Interviewer: What is the target, and where does the binder sit?

Designer: It is small ribosomal subunit protein bS6 from Chloroflexota. A helical minibinder of 67 residues lies across its strands and neighbouring loops. Every structure and binding outcome here is a prediction, with no measurement behind it.

Interviewer: The target sequence is: MHSKPGGQCGGQFSLERTLSATGGDLAISLRDYELVVILNPEIGDDLVGESLDRLQQTIATRGGEVVESNPWGRRRLAYPISRHLEGNYVVSQIKLDPGQVPGLESSLRISEDVIRHLIIRTDQ

The starting binder is: NKKIRKIKAFIEILEEYPKGNPRVQMVLGYVDEYMDEEDRKEFQNSKDPHKTALRLFKRLLKELESQ

Modelled complex:
């Protein structure tokens, strides 16, 4: 003679509550930012595309998106950076969760390609 | 609008941080994009780029807000 438990229904509700809580947090706050970087001027113009691809990948890893990148070109620096009297400016429009901005800034600080950066929130 | 918002951010950075600070340096790079040829020459010849940029952005902001 067997006695099978017929009422095993508790586990299903836990799944639904978990999914609901998770979904809202991920989608809350992509905001618009302008990211300006100065690339190391020793990087040849033919290699800038690779540097921008790495930047895009770093942003994408953090759930963001590079909407547009606009090279400004090589410009004289108002204050030298180390020994560099010029820098190669690229200005990008990006979307990113504000909670990810500190992490992006940390990644840019340790990048070999980027000698300076600034992130400005631009959405209305 | 976005332009006014960015100029206000530039001014805040220039007021908050001293010359030589990385954020100030980045804001100084925007002068060529916002200023006319005469103001760019004044900035390029300035012995204090930080102070000059701050004055120029404040003047531009006043012009834009009075339109």
């Amino acid at each position: 003679m067997h006695s099978k438990p017929g009422g095993q229904c508790g586990g299903q509700f836990s799944l639904e509550r978990t999914l609901s809580a998770t979904g809202g947090d991920l989608a809350i706050s992509l905001r618009d930012y302008e990211l300006v970087v100065i690339l190391n001027p020793e990087i040849g113009d033919d290699l800038v595309g690779e540097s921008l691809d790495r930047l895009q990948q770093t942003i994408a890893t953090r759930g963001g998106e590079v909407v547009e990148s606009n090279p400004w070109g090589r410009r004289r620096l108002a204050y030298p950076i180390s020994r560099h009297l010029e820098g190669n400016y690229v200005v990008s429009q990006i979307k990113l969760d504000p909670g990810q901005v500190p992490g992006l800034e940390s990644s840019l600080r340790i990048s070999e390609d980027v000698i300076r950066h600034l992130i400005i929130r631009t959405d209305q | 609008n976005k332009k006014i918002r960015k100029i206000k951010a530039f001014i805040e950075i220039l007021e908050e941080y001293p010359k030589g600070n990385p954020r100030v340096q980045m804001v100084l790079g925007y002068v060529d994009e916002y200023m006319d040829e005469e103001d760019r020459k004044e900035f390029q010849n300035s012995k204090d780029p930080h102070k000059t940029a701050l004055r120029l952005f404040k003047r531009l902001l006043k012009e834009l807000e009075s339109q």

What does p.Met26Ile do in the binder's second helix?

Designer: Met26 rests against target Val36, Val37, Ile38, Arg116, His117 and Leu118. The variant ranks higher and becomes the working design. Ile26 keeps all but Val37, while binder Arg5 gains a hydrogen bond to target Gln124 and binder Phe43 meets target Ala78. A stiffer, branched side chain may suit this largely hydrophobic patch.

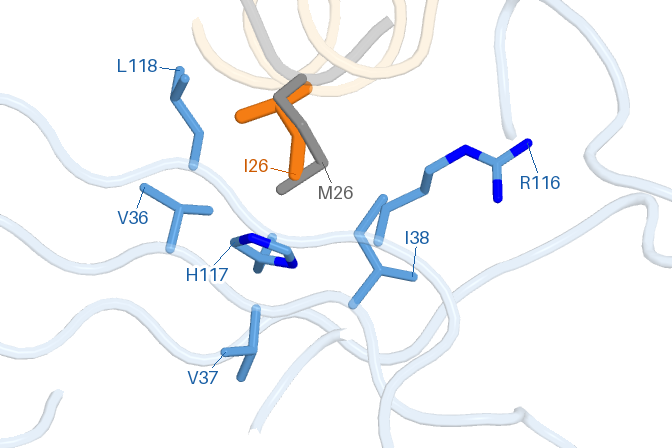
Binder p.Met26Ile, old side chain gray and new orange, with target Val36, Ile38, Arg116 and Leu118 in blue. Each close-up shows one of several predicted models, with close polar atoms joined by dashes; only those that persist from model to model count as bonds in the text.

Interviewer: What about p.Lys19Phe, p.Gly29Tyr and p.Phe43Ala together?

Designer: Lys19 touches target Tyr79, Phe43 touches target Ala78, and Gly29 grazes target Trp72, Arg75 and Tyr89. Computed binding goes down, and the binder has no reliable placement. Tyrosine may be crowded where glycine fits, but no mutation is isolated.

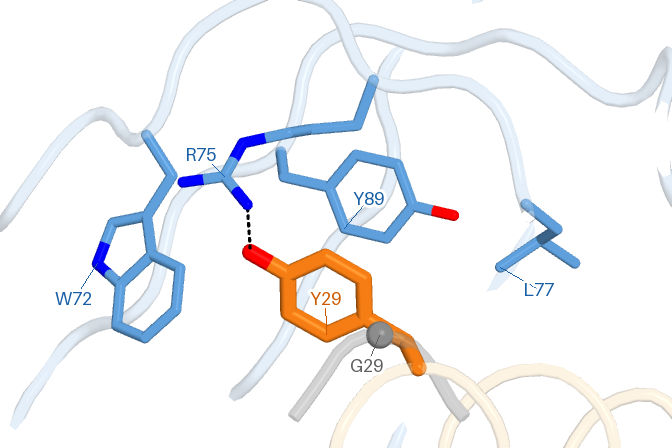
Binder p.Gly29Tyr with target Trp72, Arg75, Leu77 and Tyr89.

Interviewer: And p.Lys2Arg, in the first helix?

Designer: Lys2 only brushes the target's Asp32 and Thr122. The ranking is about level, so lysine stays. Arg2 forms a salt bridge with that aspartate, perhaps offset by lost packing at binder Tyr30 and Phe43.

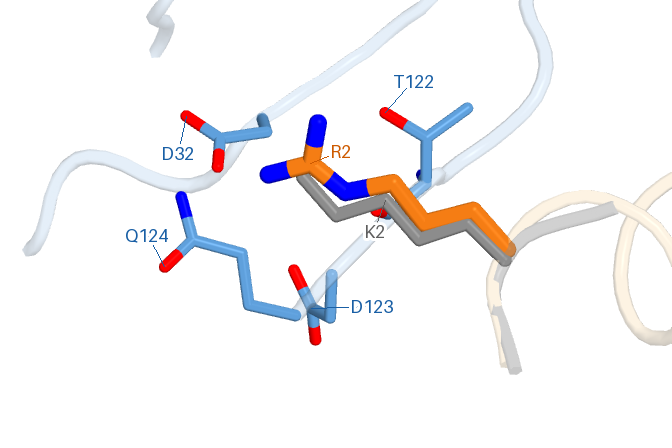
Binder p.Lys2Arg with target Asp32 and Thr122.

Interviewer: How do p.Lys19Arg, p.Tyr30Trp and p.Glu33Asp fare?

Designer: Lys19 meets target Tyr79. Tyr30 hydrogen-bonds to target Glu34 and lies against Val36 and Trp72, while Glu33 touches target Trp72 and pairs with Arg75. This variant ranks lower, and its pose is uncertain. A larger ring or shorter acid could spoil the fit, though their effects cannot be separated.

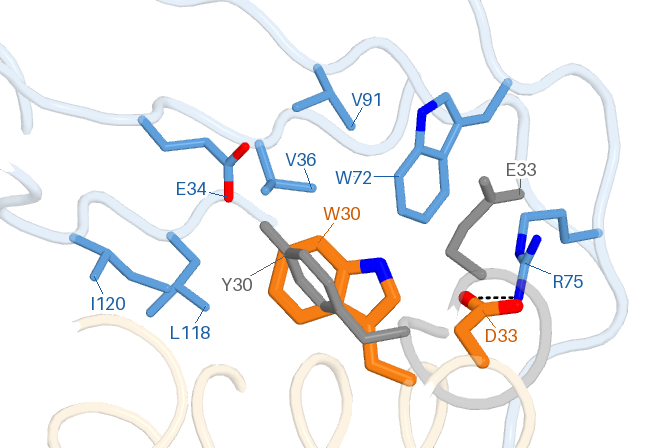
Binder p.Tyr30Trp and p.Glu33Asp with target Glu34, Val36, Trp72 and Arg75.

Interviewer: What happens with p.Gln25Asn, in the second helix?

Designer: Gln25 hydrogen-bonds to the target's Arg116 and Pro80 backbone, and touches its Ile81. A weaker binder is expected. Asn25 bonds to the target's Tyr79 backbone instead, and the contacts gained by binder Arg5 and Phe43 disappear. The shorter amide seems to settle in a less useful position.

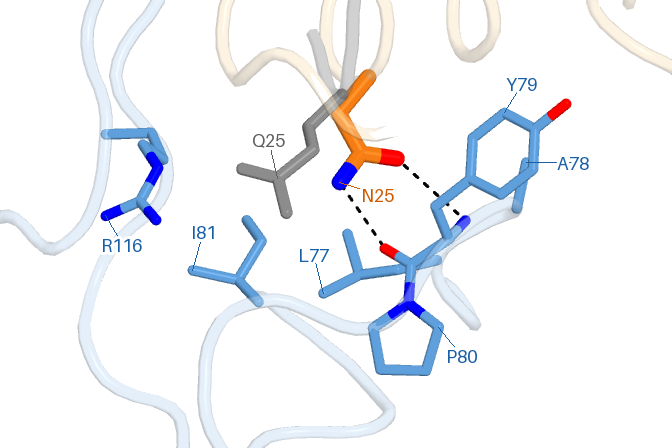
Binder p.Gln25Asn with target Tyr79, Pro80, Ile81 and Arg116.

Interviewer: And p.Tyr30Lys?

Designer: Tyr30 sits among target Glu34, Val36 and Trp72. Computed binding drops sharply, leaving no dependable pose. Lysine could in principle pair with the glutamate, but probably cannot replace the ring's packing.

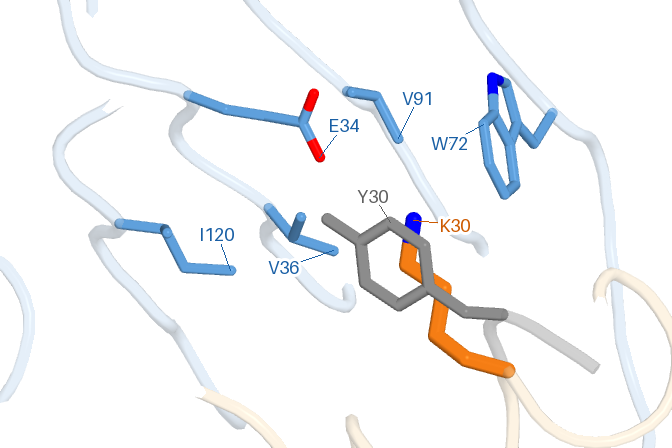
Binder p.Tyr30Lys with target Glu34, Val36 and Trp72.

Interviewer: What does p.Lys2Ser do?

Designer: Lys2 is at the fringe, by target Asp32 and Thr122. Computed binding hardly moves, and the working design stands. Ser2 skims Thr122, and binder Phe43 leaves target Ala78. A positive charge seems dispensable here.

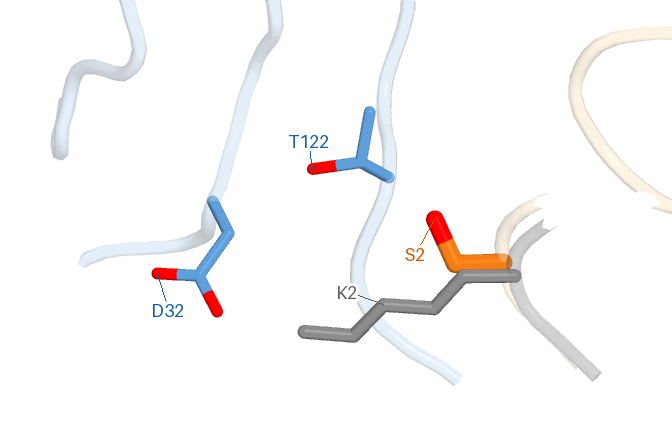
Binder p.Lys2Ser with target Asp32 and Thr122.

Interviewer: And p.Arg5Ile, a turn along that helix?

Designer: Arg5 lies against target Gln124 and hydrogen-bonds to its backbone. Computed binding goes up, so the mutation is kept. Ile5 contacts target Thr122 and Gln124, and binder Lys2 also settles against Thr122. Compact packing may be worth more than a hydrogen bond to the chain's end.

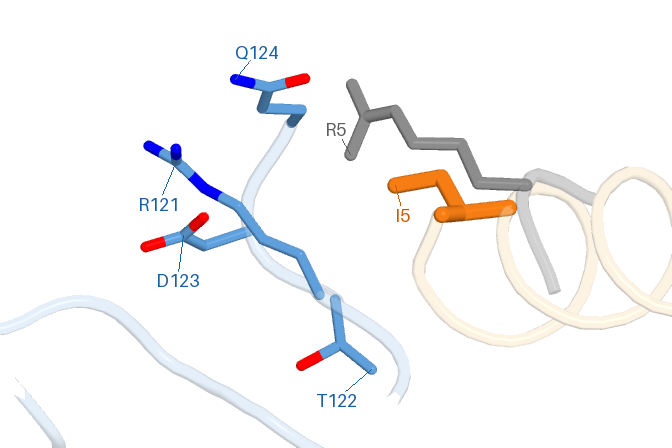
Binder p.Arg5Ile with target Thr122 and Gln124.

Interviewer: What about p.Pro22Gly, early in the second helix?

Designer: Pro22 leans on target Arg116. The variant is expected to be a stronger binder and becomes the working design. Gly22 scarcely reaches Arg116, and binder Gln25 loses its hydrogen bond there, so the contacts do not explain the gain.

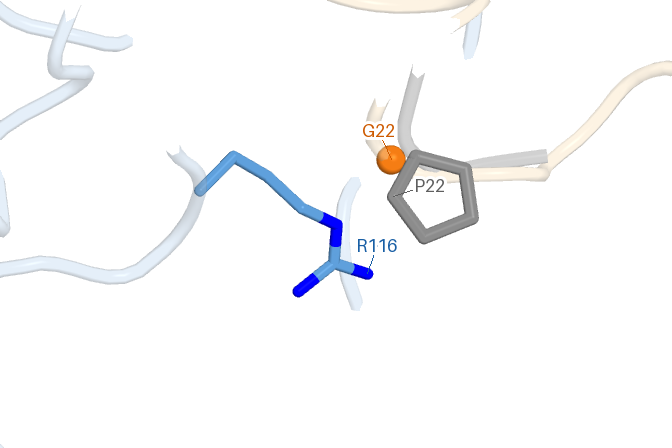
Binder p.Pro22Gly with target Arg116.

Interviewer: And next door, p.Arg23Trp?

Designer: Arg23 contacts target Leu118. This ranks far lower. Trp23 still touches that leucine, leaving the cause unclear; the added bulk or lost charge might matter.

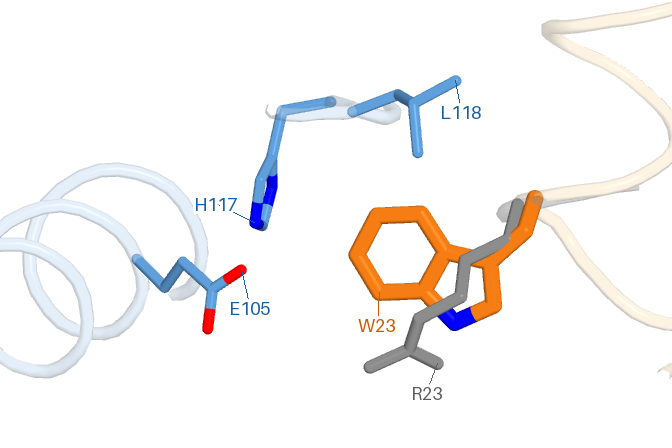
Binder p.Arg23Trp with target Glu105, His117 and Leu118.

Interviewer: How does p.Gln25Asp fare?

Designer: Gln25 now touches target Leu77 and Ile81 and bonds to the Tyr79 backbone. Computed binding falls. Asp25 bonds to the backbone of target Ala78 and Tyr79, but binder Lys19, Pro49 and His50 lose contacts with that loop, which may outweigh the new bonding.

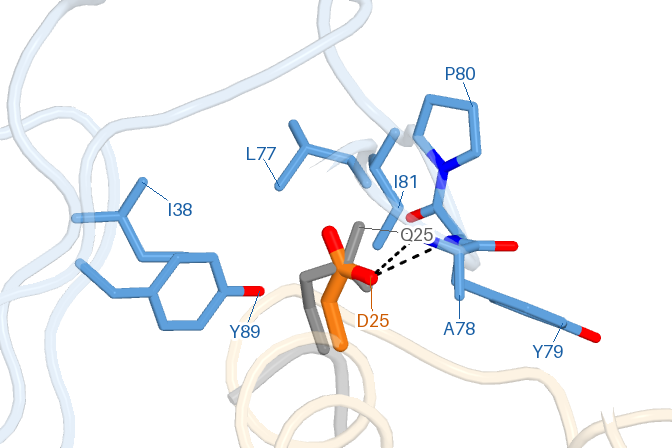
Binder p.Gln25Asp with target Leu77, Ala78, Tyr79 and Ile81.

Interviewer: And p.Lys19Pro?

Designer: Lys19, in a binder loop, rests on target Tyr79. The variant ranks lower. Pro19 keeps that contact, so the interface offers no clear explanation.

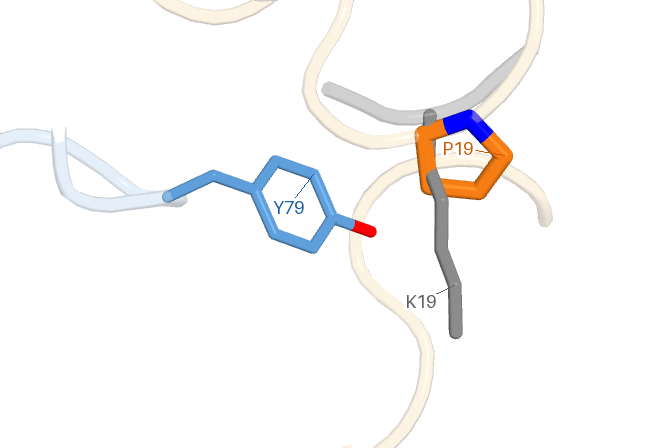
Binder p.Lys19Pro with target Tyr79.

Interviewer: What of p.Phe10Trp, p.Gln25Ile and p.Pro49Leu?

Designer: Phe10 covers target Ile120, Gln25 meets target Leu77, Tyr79 and Ile81, and Pro49, in the fourth helix, meets target Ala78 and Tyr79. A much weaker binder is expected, with no trustworthy placement. Extra bulk or the loss of a polar side chain could be responsible.

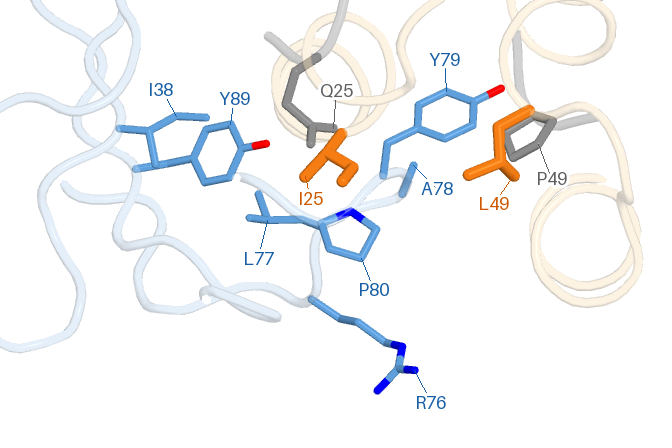
Binder p.Gln25Ile and p.Pro49Leu, overlaid on the working design's pose, with target Leu77, Ala78 and Tyr79.

Interviewer: And p.Ile13Leu, p.Lys19His and p.Asp32Tyr?

Designer: Ile13 touches target Leu118, Lys19 touches target Tyr79, and the binder's Asp32 forms a salt bridge with target Arg75. Computed binding goes down steeply. Leu13 and His19 keep those partners, but Tyr32 hardly reaches Arg75, and binder His50 lets go of Tyr79. Those losses plausibly contribute, though no single mutation can be blamed.

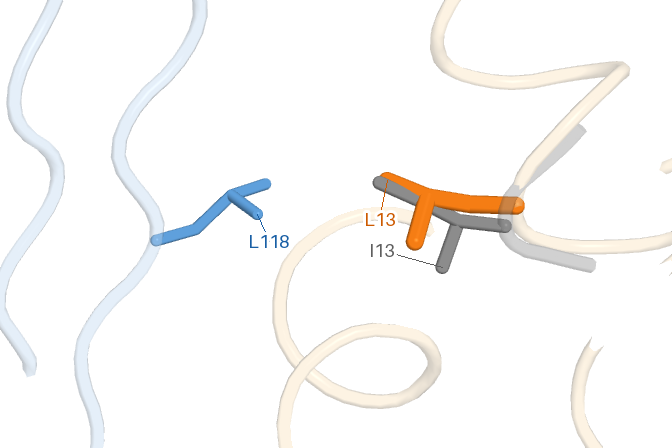
Binder p.Ile13Leu with target Leu118.

Interviewer: What about p.Ile5Ser, p.Lys6Met and p.Asp32Tyr?

Designer: Ile5 meets target Thr122 and Gln124. Lys6 touches Thr122 too and pairs with target Glu34, as binder Asp32 does with target Arg75. The combination ranks lower. Ser5 bonds to the Gln124 backbone and Met6 lies against target Glu34, Ile120 and Thr122, but the original salt bridges vanish. New contacts, including binder Lys2 pairing with Glu34, apparently do not compensate.

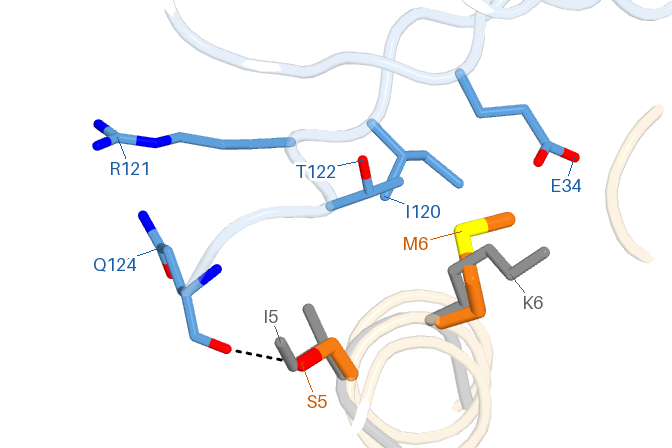
Binder p.Lys6Met and p.Ile5Ser with target Glu34, Ile120, Thr122 and Gln124.

Interviewer: And p.Lys2Glu?

Designer: Lys2 lies lightly by target Asp32 and Thr122. The variant ranks far lower. Glu2 touches Thr122 but comes close to target Glu34. Since arginine and serine are tolerated, repulsion between the acids is the likely reason.

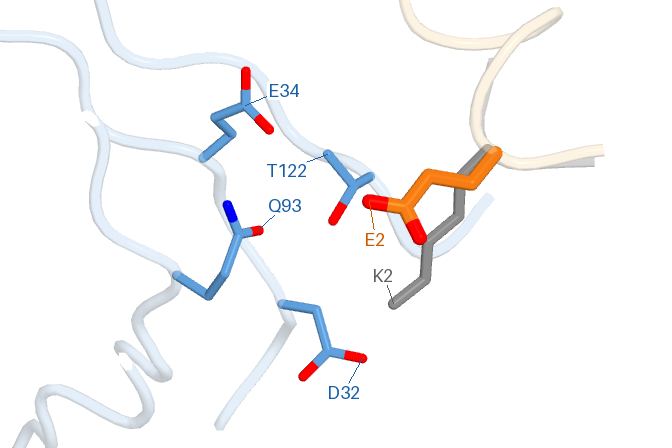
Binder p.Lys2Glu with target Asp32, Glu34 and Thr122.

Interviewer: What does p.Tyr30Ile do?

Designer: Tyr30 bonds to target Glu34 and contacts Val36 and Trp72. Computed binding declines. Ile30 touches target Trp72 and Tyr89, and binder Gln25 gains hydrogen bonds, but losing the Glu34 bond and Val36 packing probably costs more.

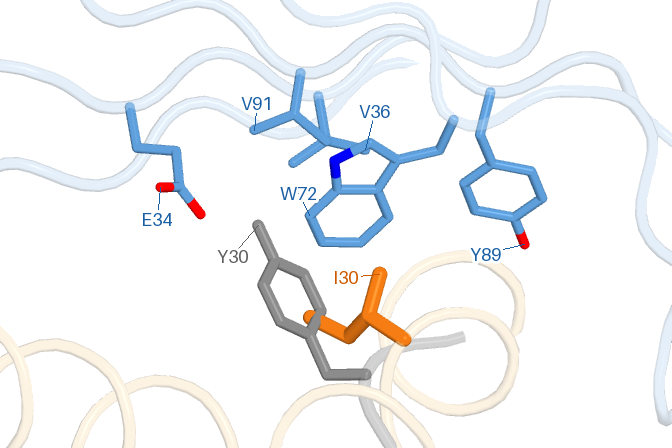
Binder p.Tyr30Ile with target Glu34, Val36, Trp72 and Tyr89.

Interviewer: How about p.Lys19Pro, p.Gln25Asp and p.Lys41Glu?

Designer: Lys19 touches target Tyr79, Gln25 meets target Leu77, Tyr79 and Ile81, and Lys41, in the third helix, has no lasting target contact. This ranks higher, and all three are kept. Pro19 stays on Tyr79. Asp25 now forms a salt bridge with target Arg116, touches Ile81 and bonds through its own backbone to target Tyr89. Binder Ile26 and Phe43 regain target Val37 and Ala78, respectively.

The proline and aspartate each rank lower alone, so context matters. Glu41 makes no steady contact either, and its contribution cannot be separated from cooperation between the other two.

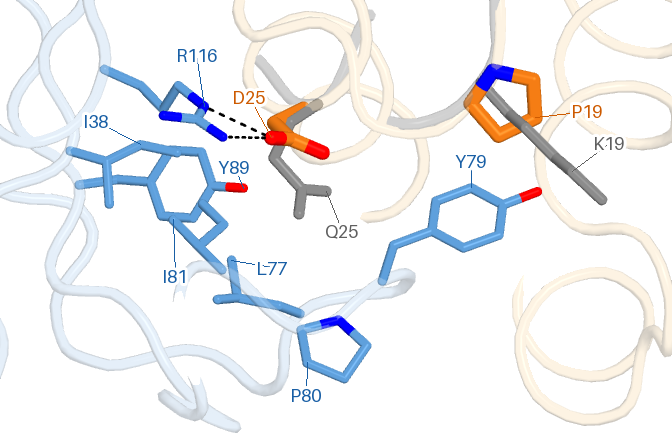
Binder p.Gln25Asp and p.Lys19Pro with target Tyr79, Ile81, Tyr89 and Arg116.

Interviewer: Which design comes out best overall?

Designer: That one, carrying p.Arg5Ile, p.Lys19Pro, p.Pro22Gly, p.Gln25Asp, p.Met26Ile and p.Lys41Glu. It ranks far above the start, with a confidently predicted interface.

Its sequence is: NKKIIKIKAFIEILEEYPPGNGRVDIVLGYVDEYMDEEDREEFQNSKDPHKTALRLFKRLLKELESQ

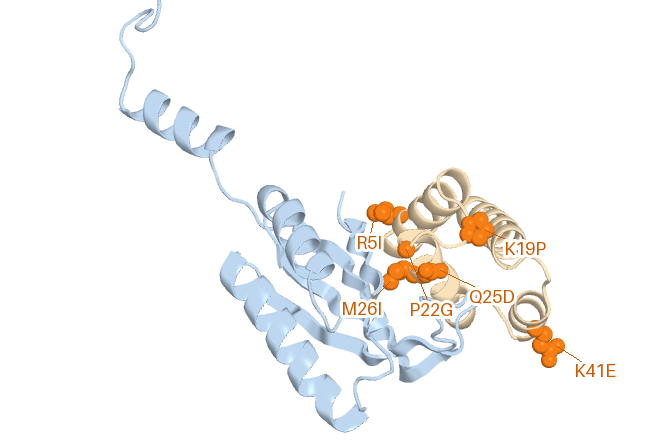
The final complex, target pale blue and binder pale orange, with side chains that differ from the start as orange spheres.

Interviewer: So what does this target want from a binder?

Designer: The predictions favor hydrophobic cover for its strands: branched Ile26 over target Val36, Ile38 and Leu118, and Ile5 against target Thr122. Binder Phe10 and Ile13 extend that cover, though neither is varied alone. At binder position 30 they favor tyrosine, offering both a ring and a hydrogen bond to target Glu34.

Around that core they favor complementary charges, with binder Lys6, Glu33 and Asp25 facing target Glu34, Arg75 and Arg116, respectively. The gain with Asp25 appears only alongside Pro19 and Glu41. Binder Pro19, Leu28, Pro49 and His50 hold the target's Tyr79 loop, and glycine is preferred to proline at binder position 22.

They disfavor glutamate at binder position 2, tryptophan at 23, asparagine at 25, and lysine or isoleucine at 30. Combinations that put large aromatic residues at 29 or 32 also rank lower, although the individual causes remain uncertain.